The target is a DUF4399 domain-containing protein from Pseudomonadota.

Target sequence: MFSRMNKLFIAMLWLALYAPQINAGTPAPDGVMLYIISPANGEQVNSPVTVRFGLKGMGVAPAGIEREKTGHHHLLIDVEAMPAMDKPLPSDENHRHFGGGQTEVTLDLAKGSHTLQLVLGDKDHIPFDPPILSEKITITVK

Starting nanobody, numbered sequentially along the chain: EVQLLESGGGEVQPGGSLRLSCAASGFTLSDYWMHWYRQAPGKQREWVSTISRDGETYYASSVKGRFTISRDNAKNTLYLQMSSLRAEDTAVYYCAKNLQTGAAVGTSKYWGQGTLVTVKP

Predicted starting complex, target first:
């Protein structure tokens, strides 16, 4: 009698422990603005180009730091299809992580048109919920 | 006076389609980032989709590929075309406007009254 009840209780406990964890993104605070300080939308620039990141209404913190109202910049370069907004952002030539809390980067870009956009990442490189995005800008490298 | 009036909600079978409208007045719709949110019973309001001032579109992973945000600037109206509807899409859908021009998703917003979408089993 008790052995069967104990097994059912243990099985229910194990099911609760193994329930899928849905990672809702870290809630975005109100009043946040993410923006590219420079270059400006439509600007003609030389390579290498220095891109400077802005953030209002939150603090910048390194990845892995758990602190309310903080995050770090991610830069999307020539990204047409936005990555999944409920997973860590990709890390590659077109999806740059600034997990040290850096607020600028100097890029070697080919001549021609390029798009730049910022996404704010939480401590785990996951976009906030809802996502905190900058305007997408287009620049021309001479 | 800013007003956002949602319409087009109703009952639909699973796999069906609906088109939501949000008639905006008191401001020029294309000067702002515009959004759709939804709230299912007993849940927090959840972001669905966004259209930027320049017309770039963004979607929550749960709706990407099934929902399409668009606008008609001449009618000052925002749309959400919903297809392949599922039971979990049942919610009150809200149109939202950023308070400031140029502000991205995740800023303070002005909200409409909502329109109910029910996906029946």
């Amino acid at each position: 009698m008790f052995s069967r009840m104990n097994k059912l209780f243990i099985a229910m406990l194990w099911l609760a422990l193994y329930a899928p964890q849905i990672n809702a993104g870290t809630p975005a605070p109100d009043g946040v603005m993410l923006y590219i300080i420079s270059p400006a939308n439509g600007e003609q620039v030389n390579s290498p180009v220095t891109v400077r990141f802005g953030l209002k209404g939150m603090g910048v913190a390194p990845a892995g730091i758990e602190r309310e109202k903080t995050g770090h910049h991610h830069l999307l370069i020539d990204v047409e299809a936005m990555p999944a907004m409920d997973k860590p952002l990709p890390s590659d030539e077109n999806h740059r992580h600034f997990g040290g809390g850096q607020t600028e980067v100097t890029l070697d870009l080919a001549k021609g048109s390029h798009t730049l956009q910022l996404v704010l990442g939480d401590k785990d490189h996951i976009p906030f919920d809802p996502p905190i995005l900058s305007e997408k800008i287009t620049i021309t490298v001479k | 006076e800013v007003q956002l009036l949602e319409s087009g909600g109703g009952e639909v079978q699973p796999g069906g389609s609906l088109r939501l409208s949000c008639a905006a007045s008191g401001f020029t719709l294309s000067d702002y980032w515009m959004h759709w949110y939804r709230q299912a019973p007993g849940k927090q309001r959840e972001w669905v989709s966004t259209i930027s001032r320049d017309g770039e579109t963004y979607y929550a992973s749960s709706v990407k590929g099934r929902f399409t945000i668009s606008r008609d600037n001449a009618k000052n109206t925002l749309y959400l075309q919903m297809s392949s509807l599922r039971a979990e899409d049942t919610a009150v859908y809200y149109c939202a406007k950023n308070l400031q021009t140029g502000a991205a998703v995740g800023t303070s917003k002005y909200w409409g009254q909502g329109t109910l979408v029910t996906v029946k089993p």

All structures and binding outcomes here come from prediction, and none has been measured.

What does Y58N do in the nanobody's CDR2 loop?

It is predicted to weaken binding greatly, so the starting design remains the current lead. Y58 rests against target M82 and L133 and hydrogen-bonds to Q117, whereas the mutant cannot be placed reliably on the target. Asparagine is probably too short and polar to cover that hydrophobic patch.

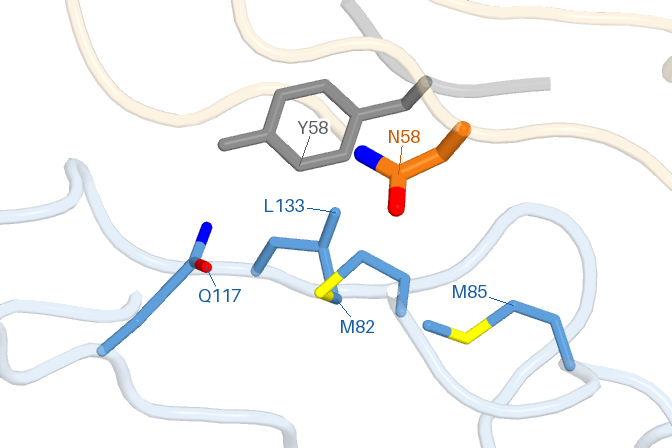
Y58N near target M82, M85, Q117 and L133, with the old side chain gray, the new one orange and target residues blue. Throughout, dashed lines are the polar contacts of just the one model drawn; some don't hold up in repeat predictions, and the text doesn't count them.

How does W33Y, in CDR1, fare?

This replacement is predicted to be very damaging. W33 lies along target L133, S134 and E135 and hydrogen-bonds to E135. Tyrosine keeps only the contacts with E135, suggesting that the broader tryptophan ring matters for reaching the neighboring residues.

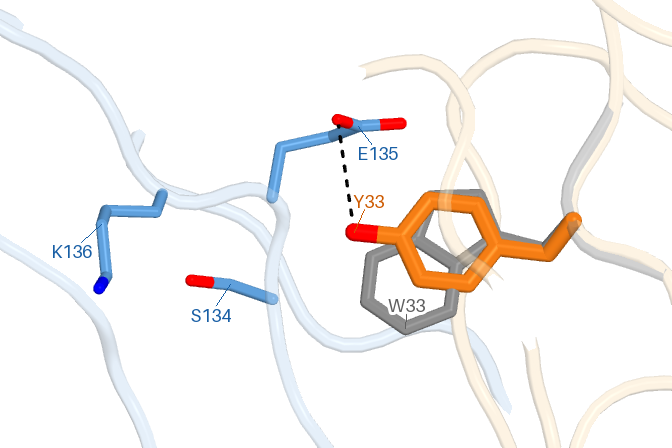
W33Y beside target S134, E135 and K136, with the old binder laid onto the new pose.

What comes of T107N in CDR3?

The mutant is predicted to bind more tightly and becomes the current lead. T107 only grazes target G31 and V32, while asparagine hydrogen-bonds to the V32 backbone. Its amide may reach a polar group that the shorter threonine cannot.

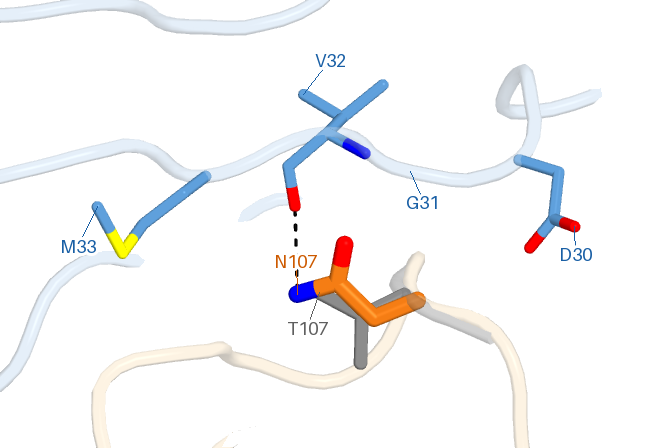
T107N with target D30, G31, V32 and M33.

How does CDR3 respond to A103P?

Proline is predicted to improve binding and joins N107 in the current lead. Alanine makes scant contact with target V32 and M33, but proline settles against M33, S134 and E135. Binder S61 also gains packing against target D86. The ring plausibly adds contact surface while stiffening the loop.

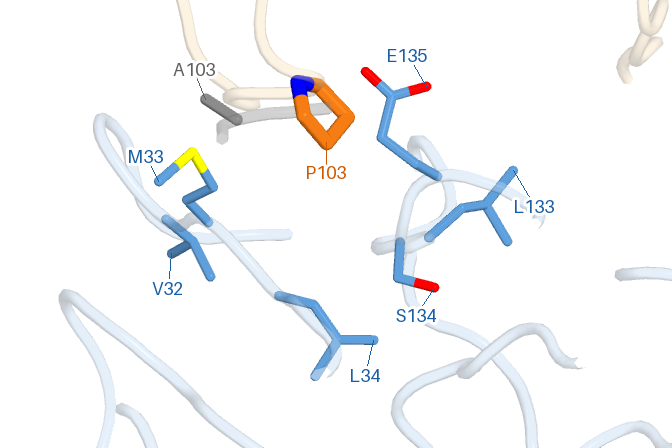
A103P among target V32, M33, L34, L133, S134 and E135.

What if W33R puts a positive charge in CDR1?

It is predicted to impair binding severely. Tryptophan's contacts with target L133, S134 and E135 give way to an uncertain binding arrangement. Although E135 is acidic, an opposite charge apparently cannot stand in for the broad aromatic surface.

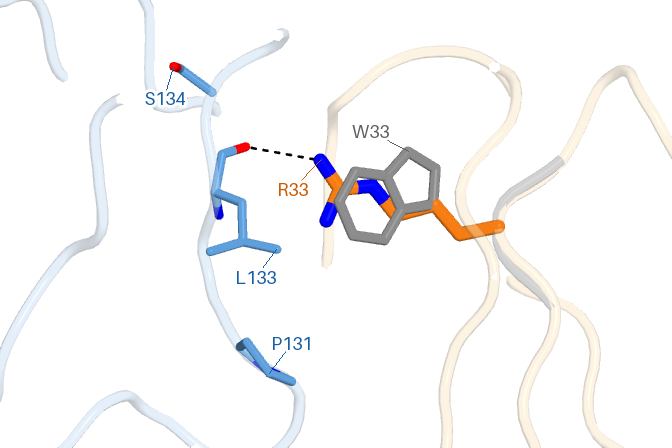
W33R near target P131, L133 and S134, with the old binder overlaid on the new pose.

And what of W33K at the same position?

This mutant is predicted to bind far more weakly than the current lead. Where tryptophan spans target L133 through E135, lysine yields no dependable model of the complex. A slender, flexible chain seems a poor substitute for a flat ring.

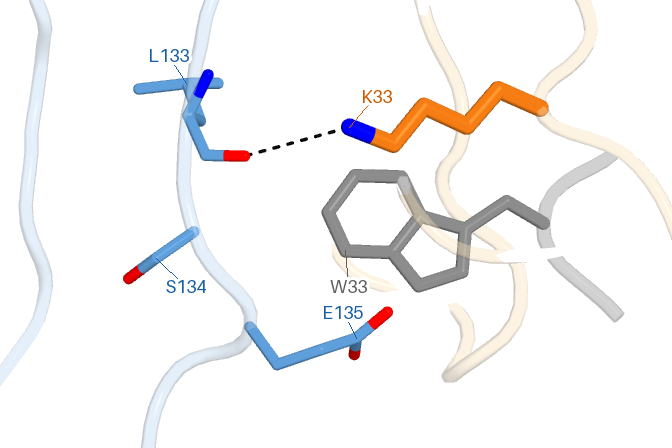
W33K alongside target L133, S134 and E135.

What is the effect of R53N in CDR2?

The replacement is predicted to weaken binding. R53 forms a salt bridge with target E135, while the shorter, neutral asparagine finds no lasting partner. Binder W33 also loses its hydrogen bond to E135, so arginine may help hold that glutamate in position.

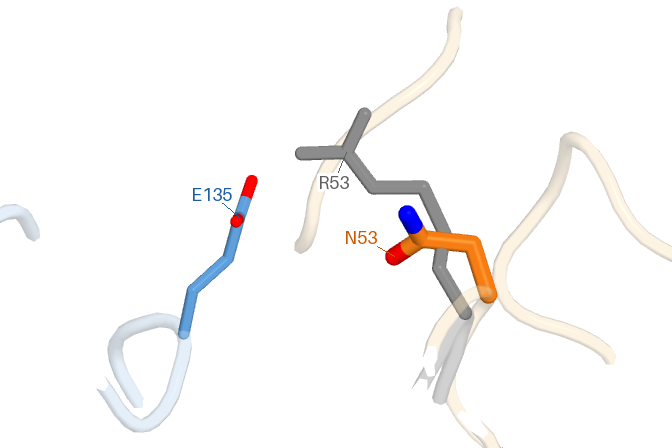
R53N with target E135.

How does S108I play out in CDR3?

It is predicted to be damaging. S108 hydrogen-bonds to target D30 through its backbone and side chain, but isoleucine has no hydroxyl and makes no consistent contact. Binder N107 loses its backbone bond to D30 and P103 its packing on target M33, suggesting that the disturbance spreads along the loop.

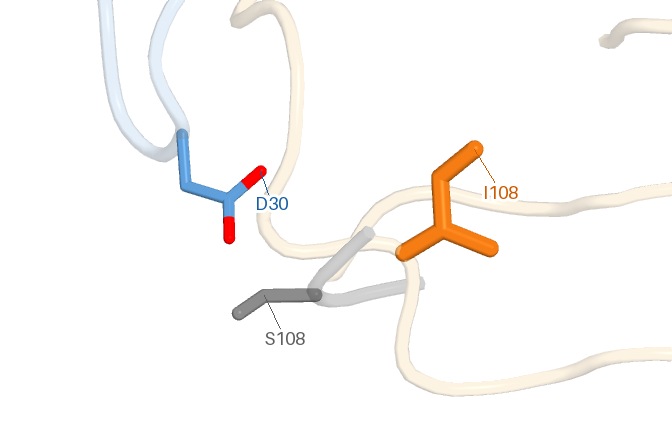
S108I with target D30.

What happens next door with N107R?

Arginine is predicted to be tolerated, with binding about unchanged, and the current lead keeps N107. In this background, either residue hydrogen-bonds to target D30 through its own backbone. That may explain the indifference, and it cautions against treating asparagine's earlier bond to target V32 as essential.

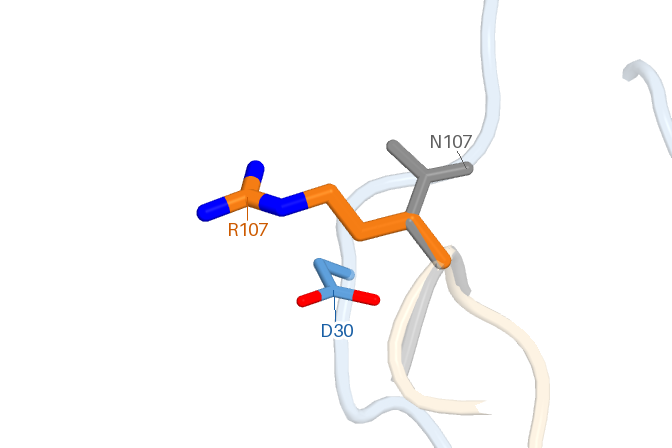
N107R with target D30.

Where does W33F, in CDR1, leave the design?

The mutant is predicted to bind much more weakly. Phenylalanine still touches target E135, but loses the hydrogen bond and the packing on L133 and S134. Binder P103 loses its contact with S134 too. Since tyrosine keeps a hydrogen bond and also fares badly, tryptophan's size and shape probably matter beyond that bond.

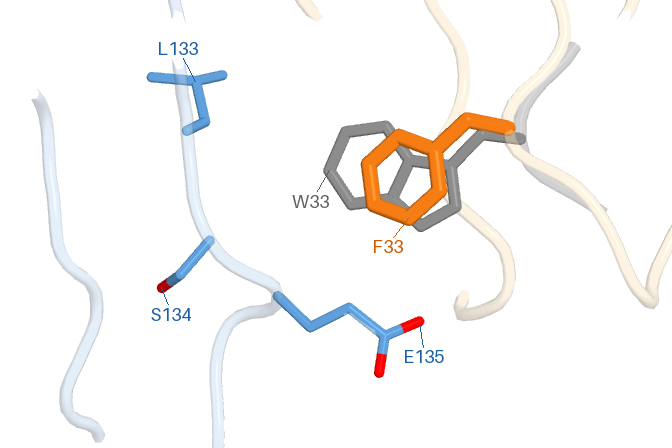
W33F beside target L133, S134 and E135.

What does S108P do to CDR3?

It is predicted to impair binding. Proline lacks serine's hydroxyl and backbone NH, and the bonds from this position to target D30 vanish. Binder N107 now leans on D30 but loses its backbone bond there, while V105 loses its backbone pairing with target G31 and V32. Together with S108I, this points to a need for serine's hydrogen bonding.

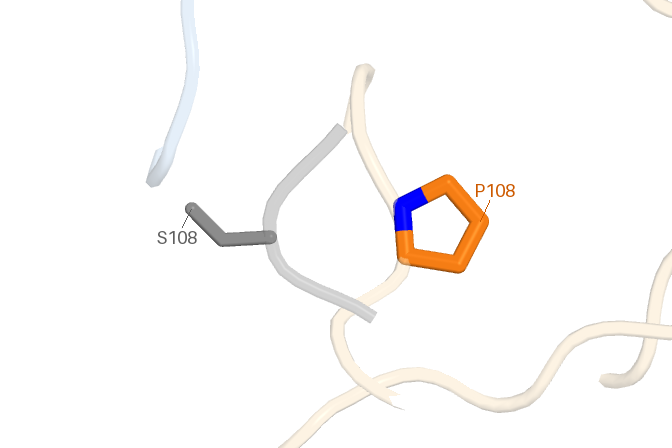
S108P with the old binder laid onto the new pose and no target residue near enough to draw.

How does R53H compare with the current lead?

This CDR2 replacement is predicted to be highly damaging. Histidine, short and mostly neutral, only brushes target E135 in place of the salt bridge. The nanobody shifts, and its W33 loses contact with target S134 and E135. Binder H35, Y37 and W47 pick up contacts with target P130, D129 and M85, respectively, but these apparently do not compensate.

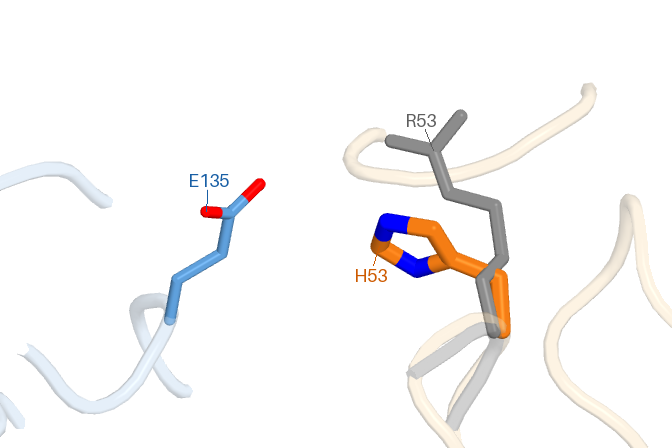
R53H near target E135, with the old binder overlaid on the new pose.

What follows from A104F in CDR3?

It is predicted to be advantageous and is carried forward with P103 and N107. In the preceding lead, alanine scarcely reaches target V32 and M33, whereas phenylalanine packs against M33. Aromatic rings pair well with methionine's nonpolar, sulfur-containing side chain, a likely source of the gain.

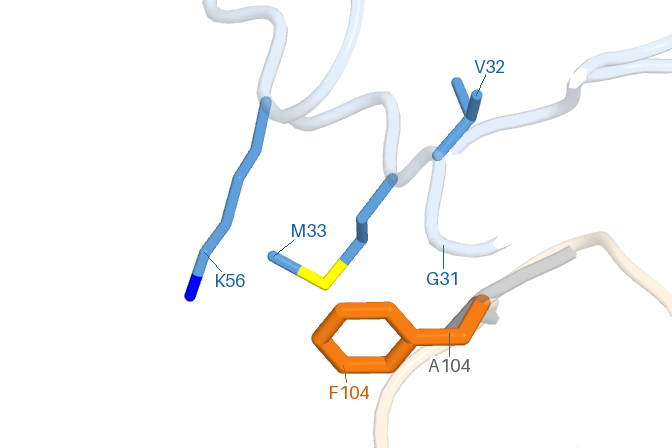
A104F among target G31, V32, M33 and K56.

What about the adjacent replacement, V105L?

Leucine is predicted to weaken binding. It retains valine's backbone bonds with target G31 and V32 and its packing on P130 and I132, and it also reaches A28. Binder F104 gains contact with target G31, but both F104 and P103 come away from M33, and S108 loses its backbone bond to target D30. The longer side chain seems to fit at its neighbors' expense.

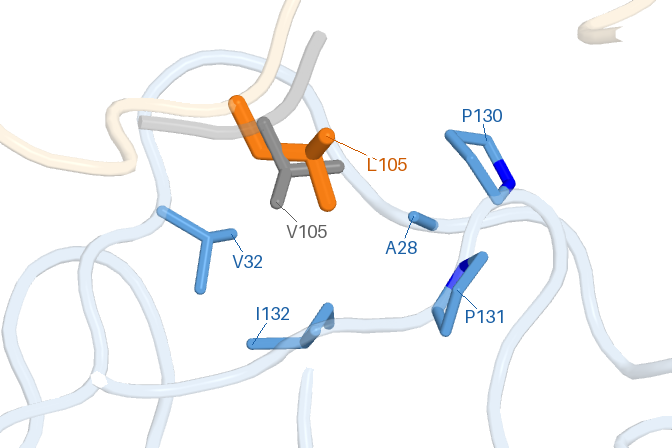
V105L among target A28, V32, P130, P131 and I132.

How does T101P, in CDR3, turn out?

It is predicted to leave binding about the same, so the current lead keeps T101. Threonine and proline each only skim target E135, which suggests there is little contact to gain or lose through this swap.

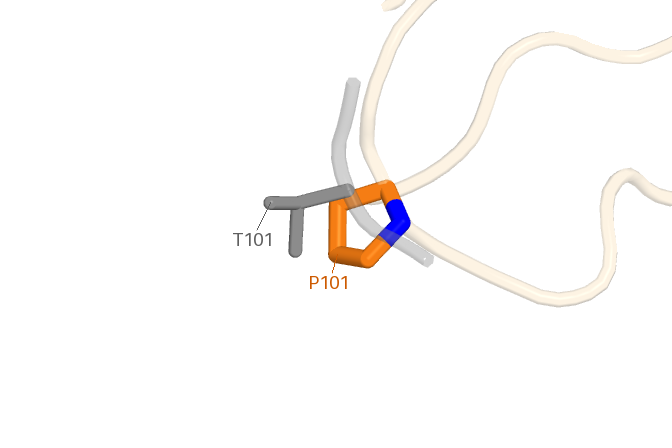
T101P, with no target residue close enough to be drawn.

The best design overall is A103P/A104F/T107N, which has a confidently modelled interface and is predicted to bind far more tightly than the start.

Final sequence: EVQLLESGGGEVQPGGSLRLSCAASGFTLSDYWMHWYRQAPGKQREWVSTISRDGETYYASSVKGRFTISRDNAKNTLYLQMSSLRAEDTAVYYCAKNLQTGPFVGNSKYWGQGTLVTVKP

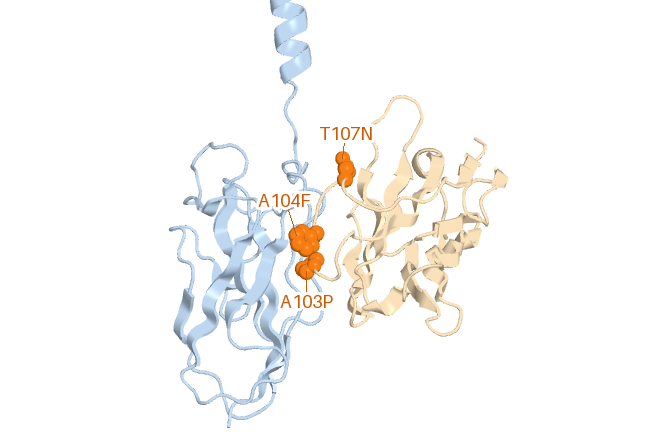
The whole final complex, with the target pale blue, the binder pale orange and the side chains that differ from the start as orange spheres.

What, then, does this target want from a binder?

The predictions favor tryptophan at binder position 33 and arginine at 53, both engaging target E135, and tyrosine at 58 against target M82, L133 and Q117. In CDR3, they favor proline at 103 and phenylalanine at 104 on target M33, a compact valine at 105 against target P130 and I132, and serine at 108 bonding to target D30. At binder position 107, asparagine is preferred to threonine, and arginine does about as well as asparagine. Binder W47 on target P130 and P131, E56 with K136, S61 with D86 and K64 with the M82 backbone round out the modelled interface, though no mutant tests them.

The predictions argue against smaller rings or positive charges at binder position 33, asparagine at 58, and giving up the salt bridge at 53 or the hydrogen bonds at 108. Added bulk is favored where alanine leaves target surface uncovered, but not where it appears to unsettle the rest of CDR3, as leucine does at 105.